The binder covers a mostly helical face of a four-helix bundle protein from Candidatus Levybacteria, where stretches from near both ends of the chain present hydrophobic side chains among polar and charged ones. The binder is a nanobody, numbered sequentially along its chain. All structures and binding effects here are computed, not measured.

Target sequence: MSIEVSHYIERRIINLLLFAMELKKEVPLTNVNFVLINQITRTIKSLEQIYKKAREKREGEEGTMEDVRKEAQDTRYWVRILKETNNSRFYKLIDELEDESEELIRIFSRIISMN

Starting nanobody: QVQLVESGGGLVQPGGSLRLSCAASGSISRRNIIGWYRQAPGKQRELVAHITSVGFASYADSVKGRFTISRDNAKNTVYLQMNSLKPEDTAVYYCNEIGLVFDDDNRPVVRPANSWGQGTQVTVSS

Folding the sequences together gives this model.
Amino acid sequence: MSIEVSHYIERRIINLLLFAMELKKEVPLTNVNFVLINQITRTIKSLEQIYKKAREKREGEEGTMEDVRKEAQDTRYWVRILKETNNSRFYKLIDELEDESEELIRIFSRIISMN
Amino acid sequence: QVQLVESGGGLVQPGGSLRLSCAASGSISRRNIIGWYRQAPGKQRELVAHITSVGFASYADSVKGRFTISRDNAKNTVYLQMNSLKPEDTAVYYCNEIGLVFDDDNRPVVRPANSWGQGTQVTVSS
């Protein structure tokens, strides 16, 4: 994987994290939202860390890009729960977060299929 | 499918300043990374700066400390503030979206969108 591609993907993961932190300011300050957004933030931080390790590994090393995809899938899962527990007036913002997590999952899936 | 229009170029003396604008004709996706490129006569188009939807900026080494990229999402506009301009900054400047695509071998490639605007000419001359 080229340095340009690796840098681009890392920028998108960091942007996803900052978007989740921005969303925290935009949704109602309920205990449920606090828990869900903290969980979302936690999975994105884990995603970024696992991605850094995976991008440095050679082909054939055990399951690191699959672990990256799993973290992105976990992020999407919690974002979907956040949507189900909030008023539809917030759906545009939450949908943008979900759409980005879905795009990352698609990218990682295609990278996995290269190997 | 956002159309981007460049403006703000001109003729300026060395050491001068210009601010370029990249205006979108439609809404800019929060996922999009917008880059400023330049193409000097006889040279390939090169990326000089890019910015994410939340404001993370990155710069080519040749412009670090002199150029600042910024984004106003409410106005759907990306700016390039160019200070301490040098004759080697003379070029047509373009803005474009930067994306990840997969080629025929399913390999990821980072590239600007295929469609380019007319650009805006910056000329640094004494």

Each candidate is built on and compared with the reference, the best design so far. Substituted residues always belong to the binder, and the residues they touch to the target.

The first candidate has alanine in place of Leu100, a CDR3 residue resting against Val5, Tyr8, Ile9 and Ile107. In silico, this should lower affinity greatly. No reliable binding pose emerges, probably because a methyl group cannot fill the hydrophobic space that leucine occupies.

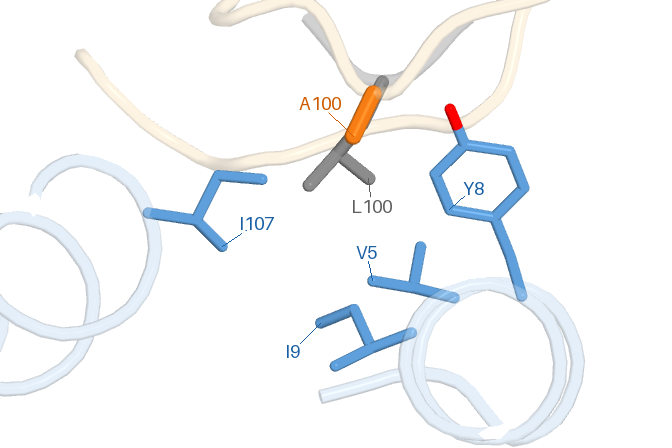
Alanine in place of Leu100 near Val5, Tyr8, Ile9 and Ile107, with the old side chain gray, the new one orange and target residues blue. Here and below, any dashes link polar atoms that lie close in one sampled model; the description keeps to bonds found in a majority of the models.

In CDR2, glycine goes in place of Ser53, which hydrogen-bonds to Asn15. Assuming the binder acquires it, the complex is predicted to be more stable. Gly53 bonds to Asn15 through its backbone, binder Thr52 and Val54 add contacts with that asparagine, and Val54 reaches Phe19. Losing the side chain may let the loop settle closer. This becomes the reference.

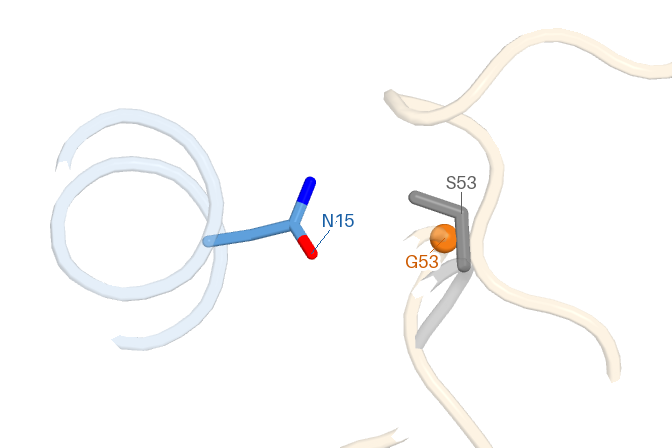
Glycine in place of Ser53, beside target Asn15.

Next come isoleucine in place of Arg30, leucine in place of Ser58, leucine in place of Phe102 and threonine in place of Val109. Arg30 in CDR1 touches Asn15 and Phe19 and forms salt bridges with Glu22 and Glu96. Ser58 hydrogen-bonds to Arg11, Phe102 lies against Arg110, and Val109 grazes Val5. If tested, this candidate is expected to come out far behind the reference. It has no dependable pose; lost polar pairings are a plausible but unisolated cause.

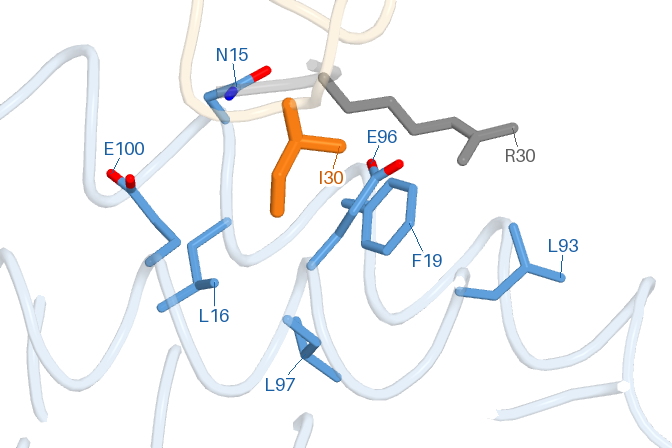
Isoleucine in place of Arg30, with target residues including Asn15, Phe19 and Glu96.

Threonine in place of Ser58, the partner of Arg11, is paired with methionine in place of Phe102, the neighbor of Arg110. In silico, the pair should weaken binding sharply. Both new residues keep those interactions, so the contacts do not explain the drop.

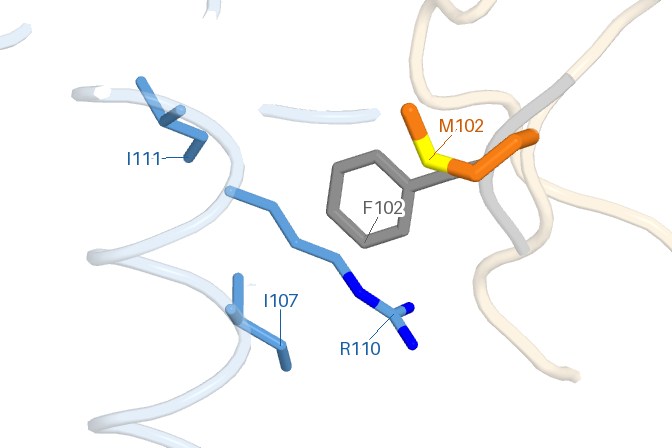
Methionine in place of Phe102, near target Ile107, Arg110 and Ile111.

Another candidate puts methionine in place of Ile33, which contacts Tyr8 and Arg12 from CDR1, and histidine in place of Ser58, at Arg11. With both, the modelled complex is about as stable as before. Met33 keeps only Tyr8, and His58 leans on Arg11 without a hydrogen bond. Gains at Met1, Ile3 and Asp99 may offset CDR3 contacts lost elsewhere. The reference stays.

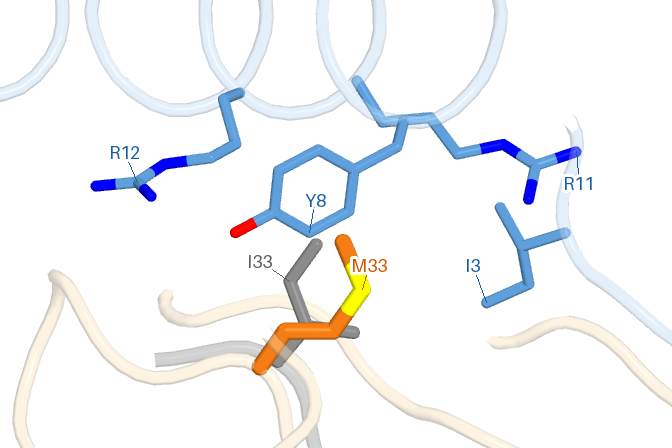
Methionine in place of Ile33, near target Ile3, Tyr8, Arg11 and Arg12.

Serine in place of Ile33 and arginine in place of Ser58 are combined with aspartate in place of Gly99 and aspartate in place of Val109. The first two sites meet Tyr8, Arg12 and Arg11, while the others only brush Tyr8 and Val5. This set is predicted to finish far behind the reference. No convincing pose forms. Less hydrophobic cover for Tyr8 and a positive charge facing Arg11 could both contribute.

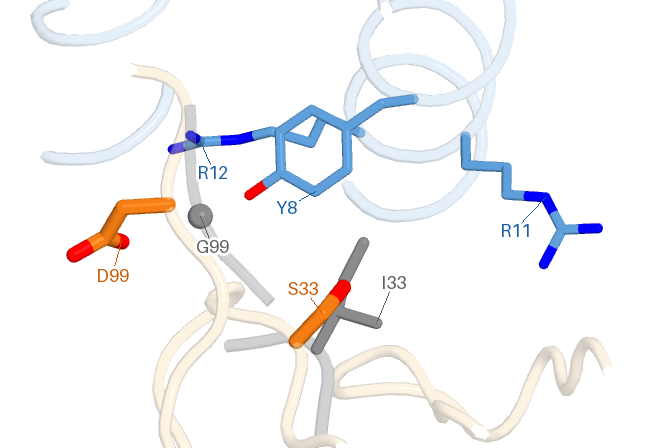
Serine in place of Ile33 and aspartate in place of Gly99, near target Tyr8, Arg11 and Arg12.

Arginine in place of Ser58, beside Arg11, now comes with isoleucine in place of Pro108, a CDR3 residue lying on Val5 and Met114. Computed affinity falls steeply, and the pose is uncertain. Repulsion from Arg11 would fit both candidates carrying Arg58, although losing proline's rigidity could also matter.

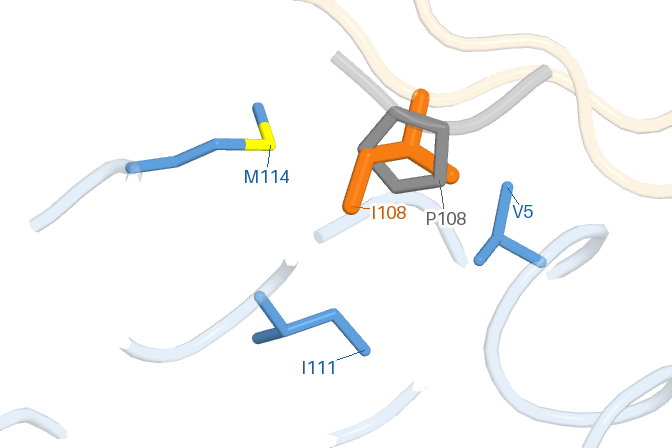
Isoleucine in place of Pro108, near target Val5, Ile111 and Met114.

The next candidate has phenylalanine in place of Val54, which touches Asn15, Leu18 and Phe19, and arginine in place of Gly99, which skims Tyr8. Assuming the binder acquires both, the complex should be more stable in the model. Phe54 keeps the backbone bond to Asn15 and extends to Glu22, while Arg99 still hardly meets the target. Some packing by binder Arg30 and Leu100 is lost. The ring's wider coverage is a likely benefit, though it is not tested alone. Both substitutions join the reference.

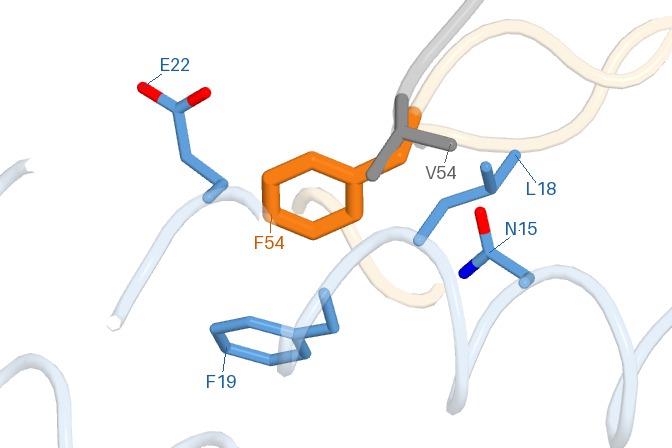
Phenylalanine in place of Val54, with target Asn15, Leu18, Phe19 and Glu22.

Valine goes in place of Thr52, which sits against Arg11 and Asn15 and hydrogen-bonds to the latter. If tested, it is expected to trail the reference. Val52 still touches Asn15 but loses the bond and the Arg11 contact. Since the side chains are similar in shape, the hydroxyl is probably what matters.

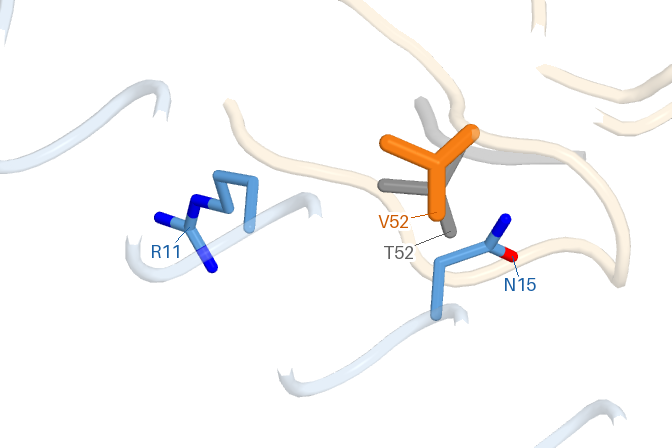
Valine in place of Thr52, near target Arg11 and Asn15.

Leucine in place of Ile33, on Tyr8, accompanies phenylalanine in place of Gly55, at the fringe of Asn15 and Leu18. In silico, these should lower affinity. Leu33 keeps Tyr8, but Phe55 finds no lasting partner, and binder Thr52 and Phe54 each lose an interaction with Asn15. A bulky residue replacing glycine may distort CDR2.

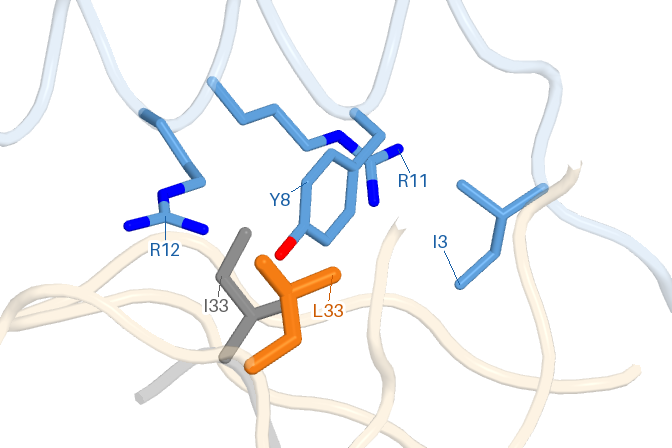
Leucine in place of Ile33, near target Ile3, Tyr8, Arg11 and Arg12.

In CDR2, proline goes in place of Phe56, which covers Arg11 and Ile14, and aspartate in place of Ser58, bonded to Arg11. In CDR3, valine goes in place of Ile98, on Tyr8, and isoleucine in place of Val110, on Glu4, Val5 and Tyr8. Together they give a complex predicted to be more stable. Pro56 adds Leu18, Asp58 forms a salt bridge with Arg11 and a hydrogen bond with His7, and Val98 gains a backbone bond to Tyr8. Ile110 gives up Val5. Binder Arg31 also pairs with Glu100, while binder His50 leaves Arg11. Better polar matching may help, but no single substitution can be credited. All four are carried forward.

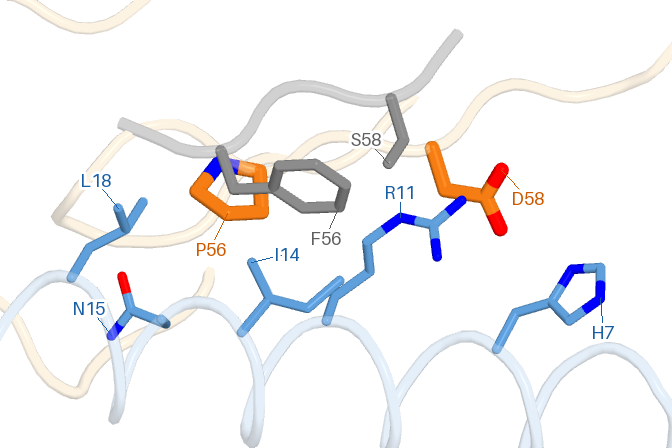
Proline in place of Phe56 and aspartate in place of Ser58, with target His7, Arg11, Ile14, Asn15 and Leu18.

One candidate combines arginine in place of Ile33 (on Tyr8 and Arg12), tyrosine in place of Phe102 (on Ile107, Arg110 and Ile111), methionine in place of Arg107 (just reaching Met114) and leucine in place of Ile110 (on Glu4 and Tyr8). It is expected to come out far behind the reference. Met107 and Leu110 gain some packing, but Arg33 brings like charge near Arg11 and Tyr102 loses both isoleucines. Either could be costly.

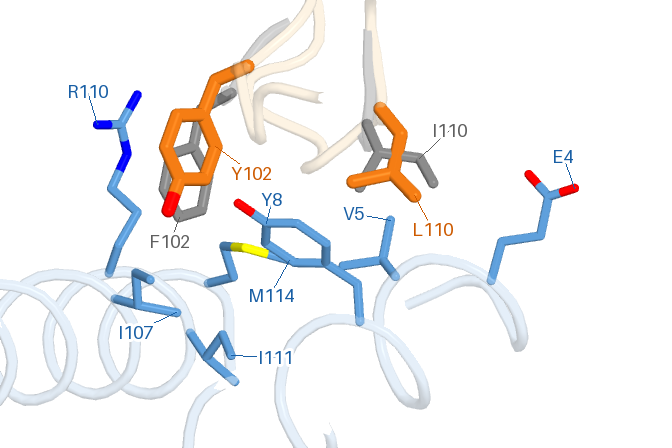
Leucine in place of Ile110 and tyrosine in place of Phe102, with target residues including Tyr8, Ile107 and Ile111.

Histidine in place of Arg31, which touches Asp99 and bridges to Glu100, comes with phenylalanine in place of Ile33, tyrosine in place of Arg99 and isoleucine in place of Leu100. Those three sites all border Tyr8, with Ile33 also on Arg12 and Leu100 on Ile9 and Ile107. In silico, affinity should drop substantially. His31 loses the salt bridge and Phe33 spreads onto Arg11, while the other two keep their contacts. Lost charge pairing and crowding around Tyr8 are possible causes.

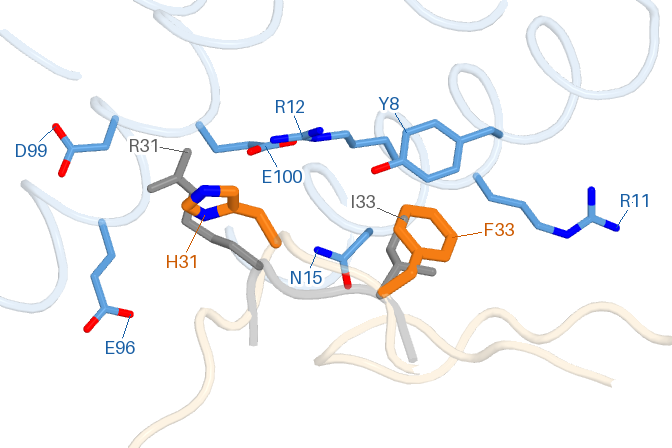
Histidine in place of Arg31 and phenylalanine in place of Ile33, with target residues including Tyr8, Arg12 and Glu100.

Methionine alone goes in place of Leu100, against Tyr8, Ile9 and Ile107. The resulting complex is predicted to be less stable. Met100 keeps these partners and adds Val5 and a backbone bond to Tyr8, so contacts do not account for the loss. Leucine's less flexible shape may simply fit better.

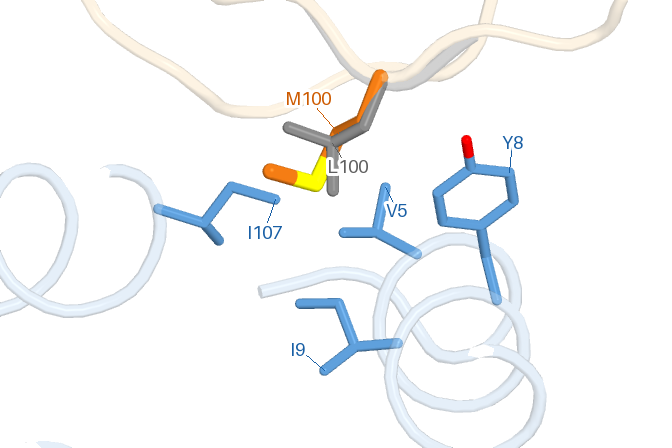
Methionine in place of Leu100, near target Val5, Tyr8, Ile9 and Ile107.

Next are tyrosine in place of Ile33 and tyrosine in place of Leu100, which both contact Tyr8, the former also Arg12 and the latter Ile9 and Ile107. If tested, the pair is expected to fall well behind the reference. Tyr33 hydrogen-bonds to Arg12 and Glu100, and Tyr100 reaches Val5, but binder Arg30 loses its bond to Asn15. The large rings may push the binder out of position.

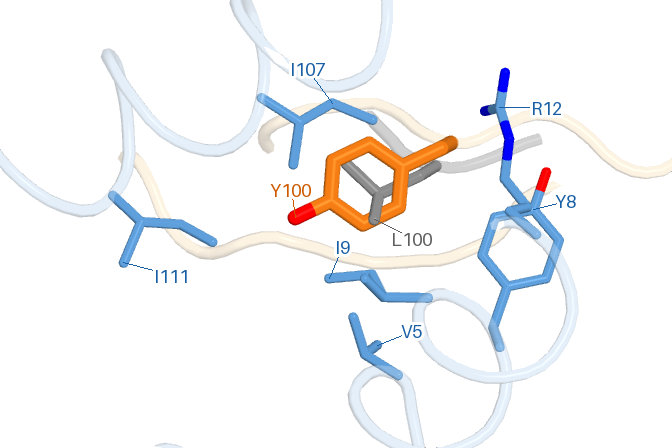
Tyrosine in place of Leu100, with target residues including Tyr8, Ile9 and Ile107.

Threonine goes in place of Asp58, the partner of His7 and Arg11. In silico, it should leave affinity about the same. Thr58 keeps only a hydrogen bond to Arg11, suggesting that the salt bridge is dispensable. This also hints that Met102 drove the earlier drop seen with Thr58, though the background differs. Asp58 stays.

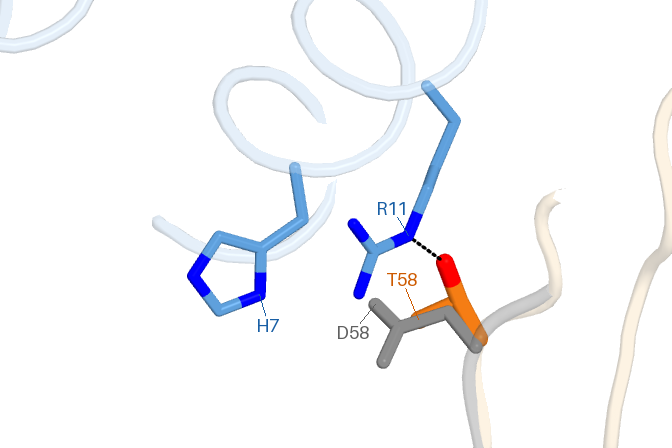
Threonine in place of Asp58, near target His7 and Arg11.

Tyrosine in place of Arg31, at Asp99 and Glu100, is joined by isoleucine in place of Leu100, at Tyr8, Ile9 and Ile107. Assuming the binder acquires both, the modelled complex will be less stable. Tyr31 lies against Glu96 and Glu100 without a salt bridge, and Ile100 keeps leucine's partners. Either the missing charge or the altered branching could be responsible.

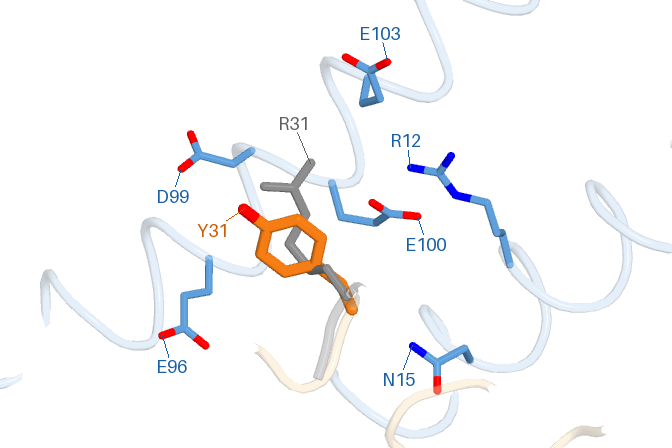
Tyrosine in place of Arg31, with target residues including Glu96, Asp99 and Glu100.

Leucine in place of Thr52, which touches Arg11 and bonds to Asn15, is paired with leucine in place of Arg99, at the edge of Tyr8. This candidate is predicted to land far behind the reference. Leu52 reaches Arg12 but, like valine, cannot make the hydroxyl's bond to Asn15. Leu99 remains peripheral, and its share is unknown.

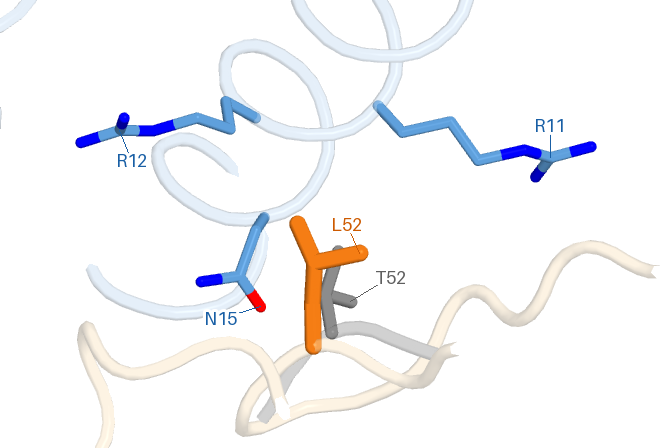
Leucine in place of Thr52, near target Arg11, Arg12 and Asn15.

The best design overall carries Gly53, Phe54, Pro56, Asp58, Val98, Arg99 and Ile110. It is predicted to bind far better than the start, with a confidently modelled interface.

Final nanobody: QVQLVESGGGLVQPGGSLRLSCAASGSISRRNIIGWYRQAPGKQRELVAHITGFGPADYADSVKGRFTISRDNAKNTVYLQMNSLKPEDTAVYYCNEVRLVFDDDNRPVIRPANSWGQGTQVTVSS

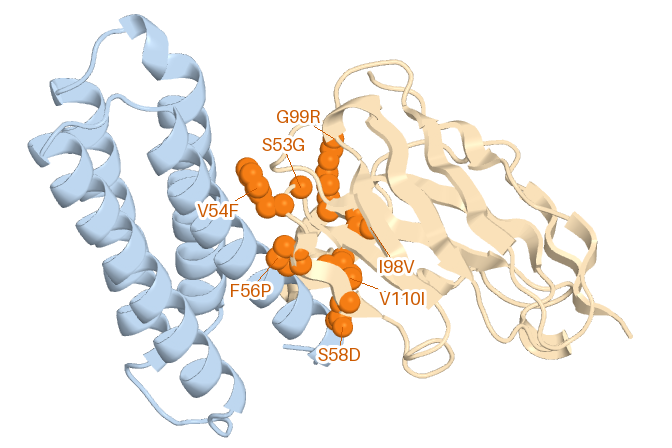
The whole final complex, with the target pale blue, the binder pale orange and side chains that differ from the start as orange spheres.

The predictions favor a binder that fits both the hydrophobic patch around target Tyr8 and the polar site at target Asn15. The patch prefers leucine at binder position 100, where smaller and more flexible side chains fare worse on their own. Aliphatic residues at 33, 98 and 110 surround it, and Phe102 and Pro108 cover the neighboring helix, though none is tested alone. Asn15 favors a hydroxyl at binder position 52 and glycine at 53, with the ring of Phe54 lying across Leu18 and Phe19. Aspartate or threonine at 58 suits target Arg11, and arginine at 31 complements target Glu100.

The predictions argue against hydrophobic replacements for binder Thr52 and, less certainly because the substitutions come in groups, against positive charge facing target Arg11, aromatic bulk at binder positions 33 and 55, and replacing binder Phe102. Added contacts alone do not guarantee better predicted binding.